Biochemist: The target is small ribosomal subunit protein bS6 from Chloroflexota, possibly a single domain of it: MRDYELMLILHPDVDSERMTVVLDRIRRVISNSGGDIIEEENWGKKRLAFKIANQTDANYHIVSISMDPSLSAELENSLNLLDDVIRHMLVRQEEVAV

The starting minibinder is: GESYEEALEKVAKENKEELFKKIEKKIKKVADESPEEVLKKITQVVYPFFQKYLPPEVTFSYDQVAKFAAENIAPFLPYYLKKFKKIEKSQ

In silico complex, binder last:
Amino acid sequence: MRDYELMLILHPDVDSERMTVVLDRIRRVISNSGGDIIEEENWGKKRLAFKIANQTDANYHIVSISMDPSLSAELENSLNLLDDVIRHMLVRQEEVAV
Amino acid sequence: GESYEEALEKVAKENKEELFKKIEKKIKKVADESPEEVLKKITQVVYPFFQKYLPPEVTFSYDQVAKFAAENIAPFLPYYLKKFKKIEKSQ
Repeated sequence: MRDYELMLILHPDVDSERMTVVLDRIRRVISNSGGDIIEEENWGKKRLAFKIANQTDANYHIVSISMDPSLSAELENSLNLLDDVIRHMLVRQEEVAV
Repeated sequence: GESYEEALEKVAKENKEELFKKIEKKIKKVADESPEEVLKKITQVVYPFFQKYLPPEVTFSYDQVAKFAAENIAPFLPYYLKKFKKIEKSQ
């Protein structure tokens, strides 16, 4: 079980209901090995420096995740299938020294 | 992979930590520059990275890597900047 941050760049029209769909998909994938969403932070709508998916803006959302590293490929593949997720980046976090 | 885009994504994913560190280090130096200059500098880091890890049968151009960076790396600049500032404070 490892800590990750998942940076989600979402369609600018995503609202709370569509966000819930995205988060539920993430939870379904990572819960298979006892993972869960620990924290989330919405950075709001930001202008894209370069257009992607024909959008000039996007909703930026960060999700802190605990999951088994073996699920990272499945999680990213599942996110690739969601139309509201324009881009994602899954970043393993460094552990705080214990 | 079948397309250069898929091959670039696979190599980036397989070498994510190394690529992330190289990009983060470059962004730290150019954080106040225009988006166009930041993208140019990112591409300069990423292009030789892909030359190193992609098999020779996968053909790609500098412009294709620049497009990949603009669409797949540059959108994450806000995240890199936040992460870079946290690292700076801890040092």

Structural biologist: Every structure here, and every gain, loss or neutral effect, is a computational estimate rather than a measurement.

Biochemist: How would you characterise the impact of F76->W on the bound state?

Structural biologist: It is predicted to be destabilised. In this binder loop, either ring nestles against the target's M7, I9, R87, H88 and M89. With tryptophan, though, the binder's E71 loses touch with target I52, and its Y79 with I62 and M89. The larger ring probably nudges its neighbours out of place.

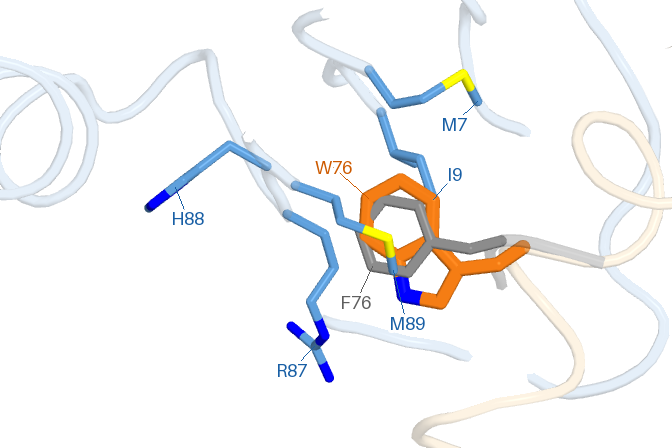
F76->W beside target M7, I9, R87, H88 and M89, with the old side chain gray, the new one orange and target residues blue. Throughout, dashed lines are the polar contacts of just the one model drawn; only those that persist from model to model count as bonds in the text.

Biochemist: Which way does K83->H shift affinity?

Structural biologist: Neither way; predicted affinity is about the same. On helix 4, the lysine's hydrogen bond to target Q93 gives way to one from histidine to target E5, apparently an even trade, although the binder's A74 also slips off target F50. The starting design remains our template.

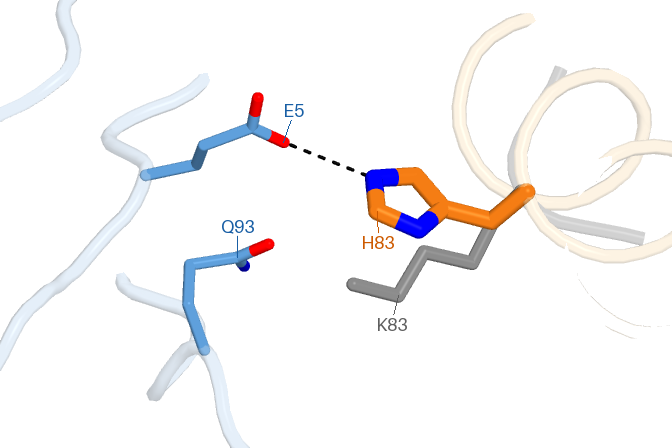
K83->H with target E5 and Q93.

Biochemist: Could T59->P boost binding?

Structural biologist: No, modelled binding stays level. Neither residue in this loop makes steady contact with the target. The binder's Y79 stops leaning on target W43, at no evident cost.

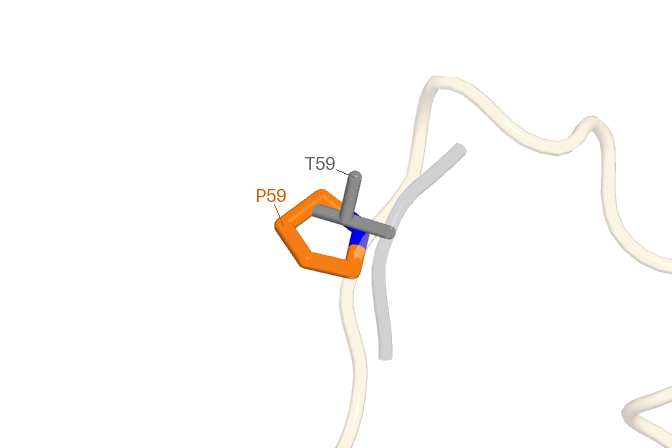
T59->P, with no target residue near enough to draw.

Biochemist: What does K82->W do to the bound state?

Structural biologist: It is predicted to be stabilised. The helix 4 lysine forms a salt bridge with target E41 and rests on W43. Tryptophan gives up the bridge but lies against E5, W43 and I62, and burying that broad ring plausibly more than compensates. The binder's Y79 leaves W43, while its K86 gains a salt bridge to target E5. This design becomes the template.

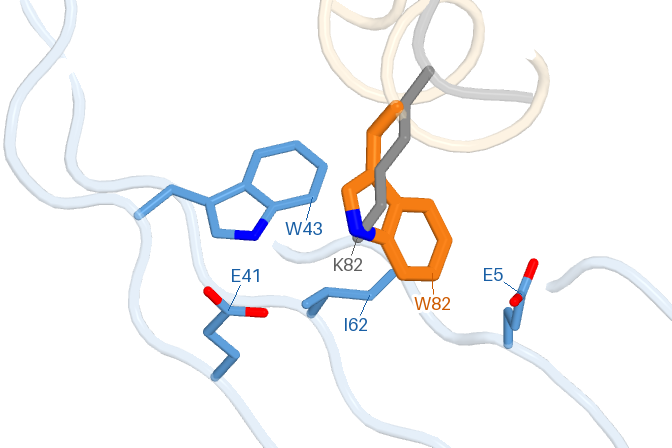
K82->W among target E5, E41, W43 and I62.

Biochemist: In which direction does Y80->D move affinity?

Structural biologist: Sharply downward, by prediction, and no reliable bound arrangement emerges. The helix 4 tyrosine sits against target M89. A short, charged aspartate is probably a poor partner for that greasy side chain.

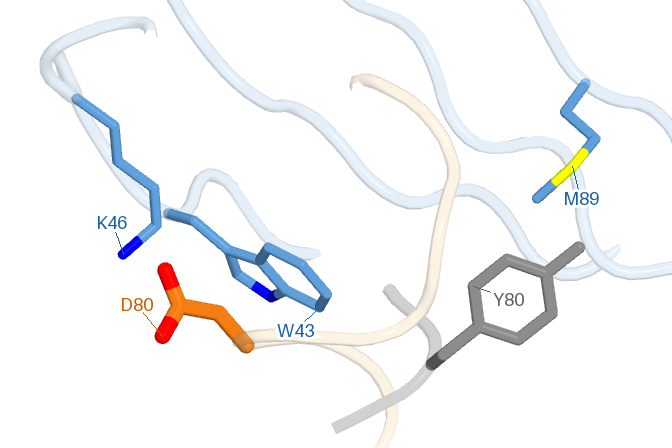
Y80->D laid onto the template's pose, near target W43, K46 and M89.

Biochemist: Could K16->R strengthen binding?

Structural biologist: No, it is expected to stay level. Both residues reach from helix 1 to hydrogen-bond with the backbone of target L90. Arginine exchanges the lysine's salt bridge to target E76 for contact with M89, seemingly to no net effect.

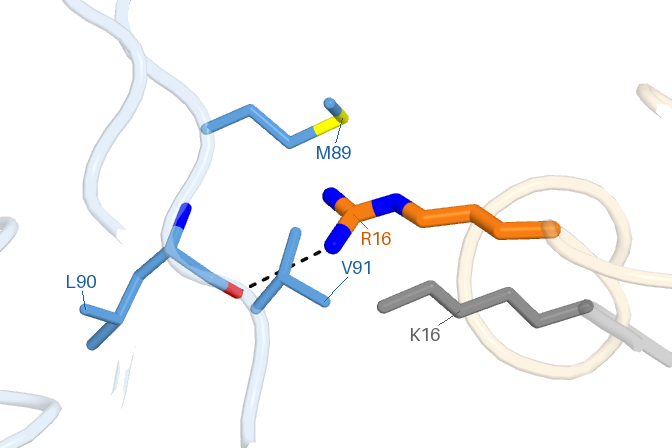
K16->R near target M89, L90 and V91, with the old binder laid onto the new pose.

Biochemist: How does the bound state respond to P78->E?

Structural biologist: It is strongly destabilised in the prediction. The proline, early in helix 4, fits against target K46 and Y60; glutamate keeps only K46. The binder's K86 also loses its bridge to target E5, and new links from its K83 to E5 and Q93 don't rescue the design. Proline's compact, rigid ring may both fit the surface and set up the helix.

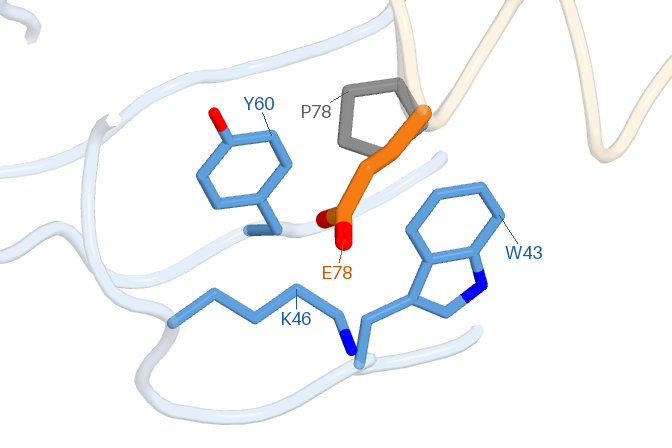
P78->E with target W43, K46 and Y60.

Biochemist: Which way does N72->T take affinity?

Structural biologist: Downward, as computed. Asparagine on helix 3 hydrogen-bonds to target R87, which threonine only grazes, presumably because it is too short. The binder's K83 picks up links to target E5 and Q93, evidently not enough to compensate.

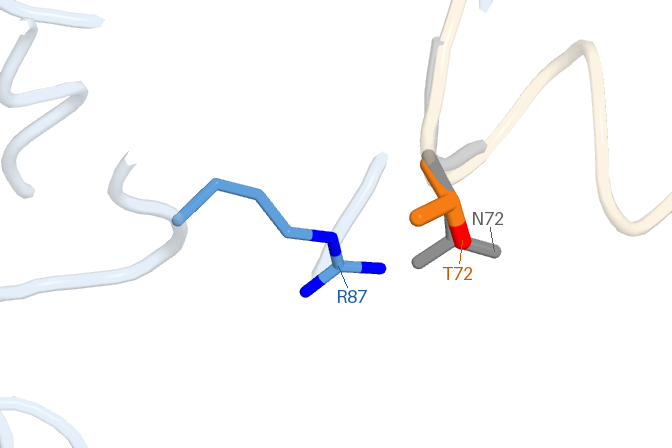
N72->T beside target R87.

Biochemist: Could F20->W + P78->W + Y79->Q + W82->L boost binding?

Structural biologist: No, predicted binding falls steeply, with no dependable placement on the target. In the template, F20 on helix 1 touches target M89, while the other positions form a helix 4 face covering target M7, W43, Y60 and I62. The binder's Y79 also hydrogen-bonds to target E5. Reshaping so much probably ruins the fit, but no single swap can be blamed.

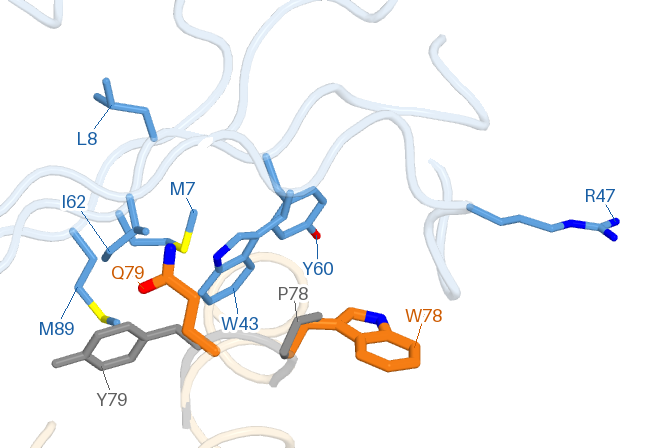
Y79->Q and P78->W laid onto the template's pose, near target M7, W43, Y60, I62 and M89.

Biochemist: What is the impact of K16->A + E71->M + Y79->L + K86->N on the bound state?

Structural biologist: It is predicted to be greatly destabilised, and the docking is uncertain. The swaps remove the charges that pair with target E76 and E5, along with the tyrosine's ring and hydroxyl. They also replace the helix 3 glutamate that rests on target I52. Any of these could contribute.

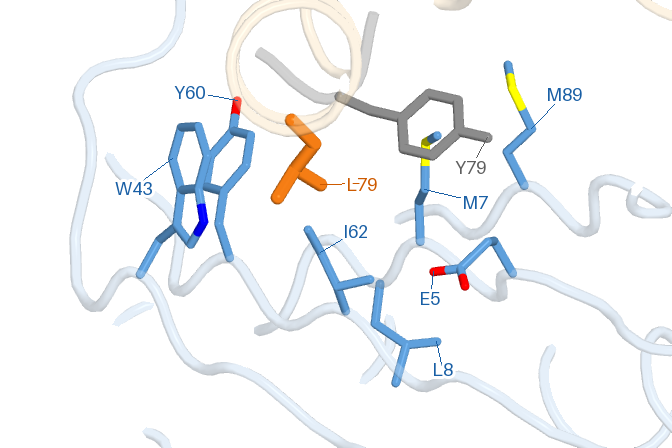
Y79->L amid target E5, M7, W43, Y60, I62 and M89.

Biochemist: Where does F20->V send affinity?

Structural biologist: Predicted affinity is essentially unchanged. Phenylalanine touches target M89, and the smaller valine has no lasting target contact. That contact seems dispensable, perhaps because the binder's F76, Y79 and Y80 also cover M89.

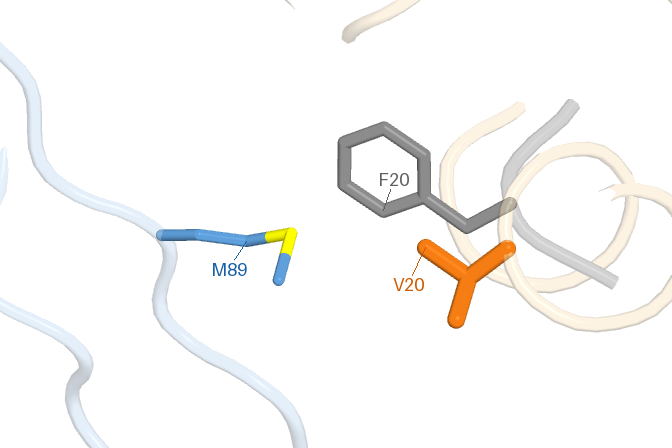
F20->V beside target M89.

Biochemist: Could P35->L + F76->D + P78->G + Y79->F improve binding?

Structural biologist: No, modelled binding is far weaker, and no trustworthy complex appears. The template's P35, on helix 2, touches target A49. The other swaps put a charge where a ring meets target M7 and I9, remove the proline against Y60, and delete the hydroxyl that bonds to E5. Each is a plausible cost, but they can't be separated.

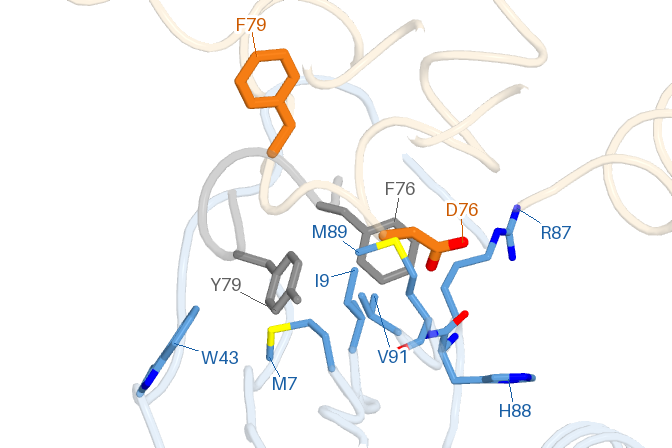
F76->D and Y79->F laid onto the template's pose, near target M7, I9, R87, H88, M89 and V91.

Biochemist: How does K13->Q + K16->R + A70->R + K83->R affect the bound state?

Structural biologist: It is predicted to be greatly stabilised. On helix 1, Q13 hydrogen-bonds to target E76, where lysine had no steady partner, and R16 keeps the links to E76 and the L90 backbone. On helix 3, R70 rests on target F50 as alanine did. The binder's K83 only brushes the target, whereas R83 forms a salt bridge with E5 and a hydrogen bond with Q93.

The richer polar network may explain the gain, but no swap can take the credit, and K16->R alone is neutral. This design becomes the template.

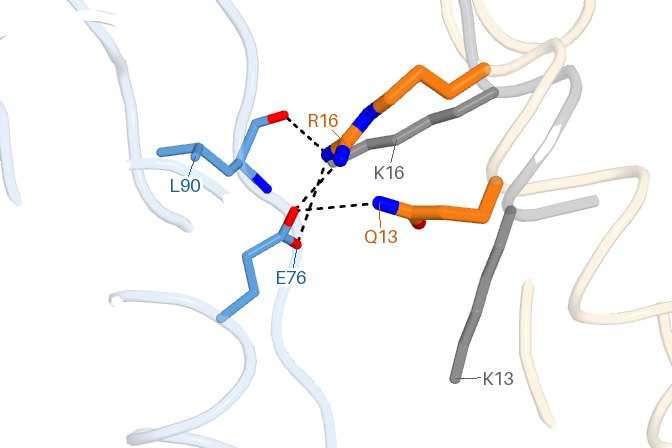
K16->R and K13->Q with target E76 and L90.

Biochemist: In which direction does R16->N + E36->D + R70->K + Y80->F shift affinity?

Structural biologist: Downward, according to the prediction. The short, neutral N16 loses its hold on target E76 and L90, and the binder's Q13 lets go of E76 too. The other swaps change little locally: K70 stays on target F50, D36 on helix 2 still just skims it, and F80 stays on target M89. Losing the helix 1 anchor is the likeliest cause, though it isn't isolated.

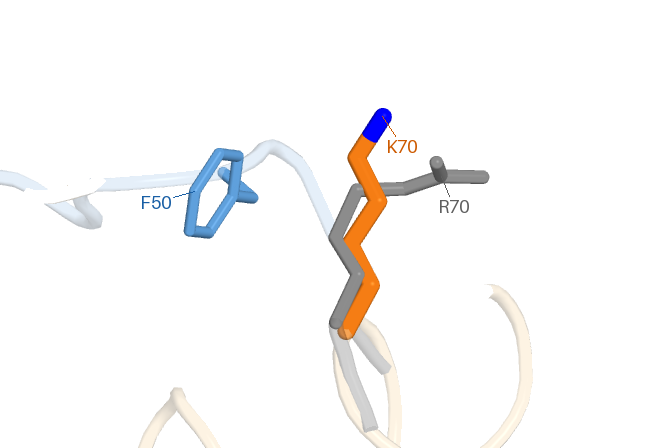
R70->K beside target F50.

Biochemist: Could P75->M boost binding?

Structural biologist: No, it is expected to reduce binding. Methionine in this loop keeps the contact with target I52 and the backbone hydrogen bond to Y60, and even reaches I9 and R87. The contacts don't explain the loss; perhaps proline's stiffness holds the loop in shape.

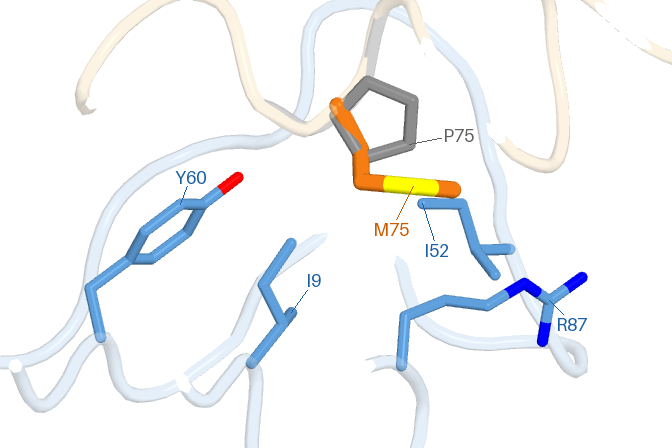
P75->M among target I9, I52, Y60 and R87.

Biochemist: How would you characterise the impact of A31->P on the bound state?

Structural biologist: It is predicted to be heavily destabilised. Neither residue in this loop steadily touches the target, yet the binder's Q13 and R16 lose their links to target E76, and its E17 loses a salt bridge to target R92. The arginine settles against target M89. Proline may distort the backbone and shift helix 1 from a distance.

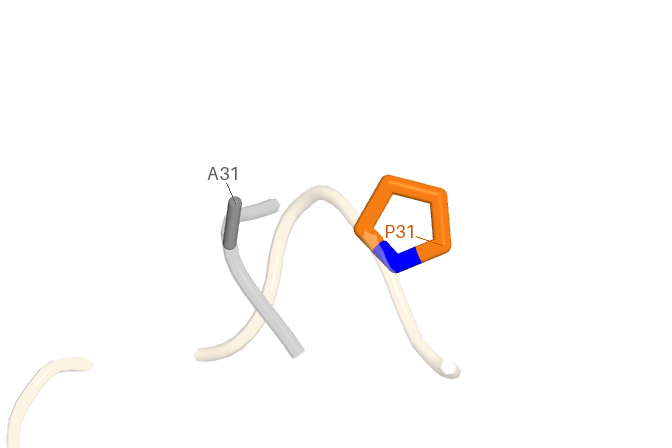
A31->P, with the old binder laid onto the new pose and no target residue near enough to draw.

Biochemist: Which design is best overall?

Structural biologist: The one carrying K82->W and K13->Q + K16->R + A70->R + K83->R, predicted to bind far better than the start, with a confidently modelled interface: GESYEEALEKVAQENREELFKKIEKKIKKVADESPEEVLKKITQVVYPFFQKYLPPEVTFSYDQVAKFARENIAPFLPYYLWRFKKIEKSQ

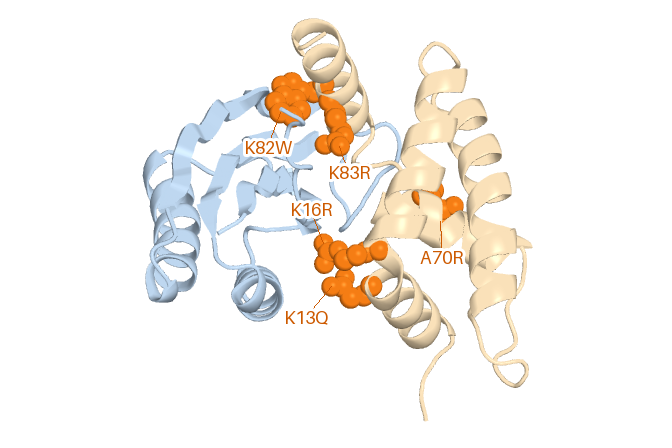
The whole final complex, target pale blue and binder pale orange, with side chains that differ from the start as orange spheres.

Biochemist: So what does this target want from a binder?

Structural biologist: The predictions favor aromatic rings over the target's largely hydrophobic strands around M7, W43, I62 and M89. That means phenylalanine rather than tryptophan at binder position 76, tryptophan at 82, a ring at 80 and probably tyrosine at 79, which is only ever changed alongside other swaps. They also favor prolines at 75 and 78, near target Y60.

Around that core, they favor polar partners: the binder's Q13 and R16 for target E76, E17 for R92, N72 for R87, and R83 and K86 for E5. Binder positions 20 and 59 look more forgiving. The predictions argue against acidic residues at 78 or 80, shorter side chains at 72 and probably 16, and proline at 31, even though it lies off the interface.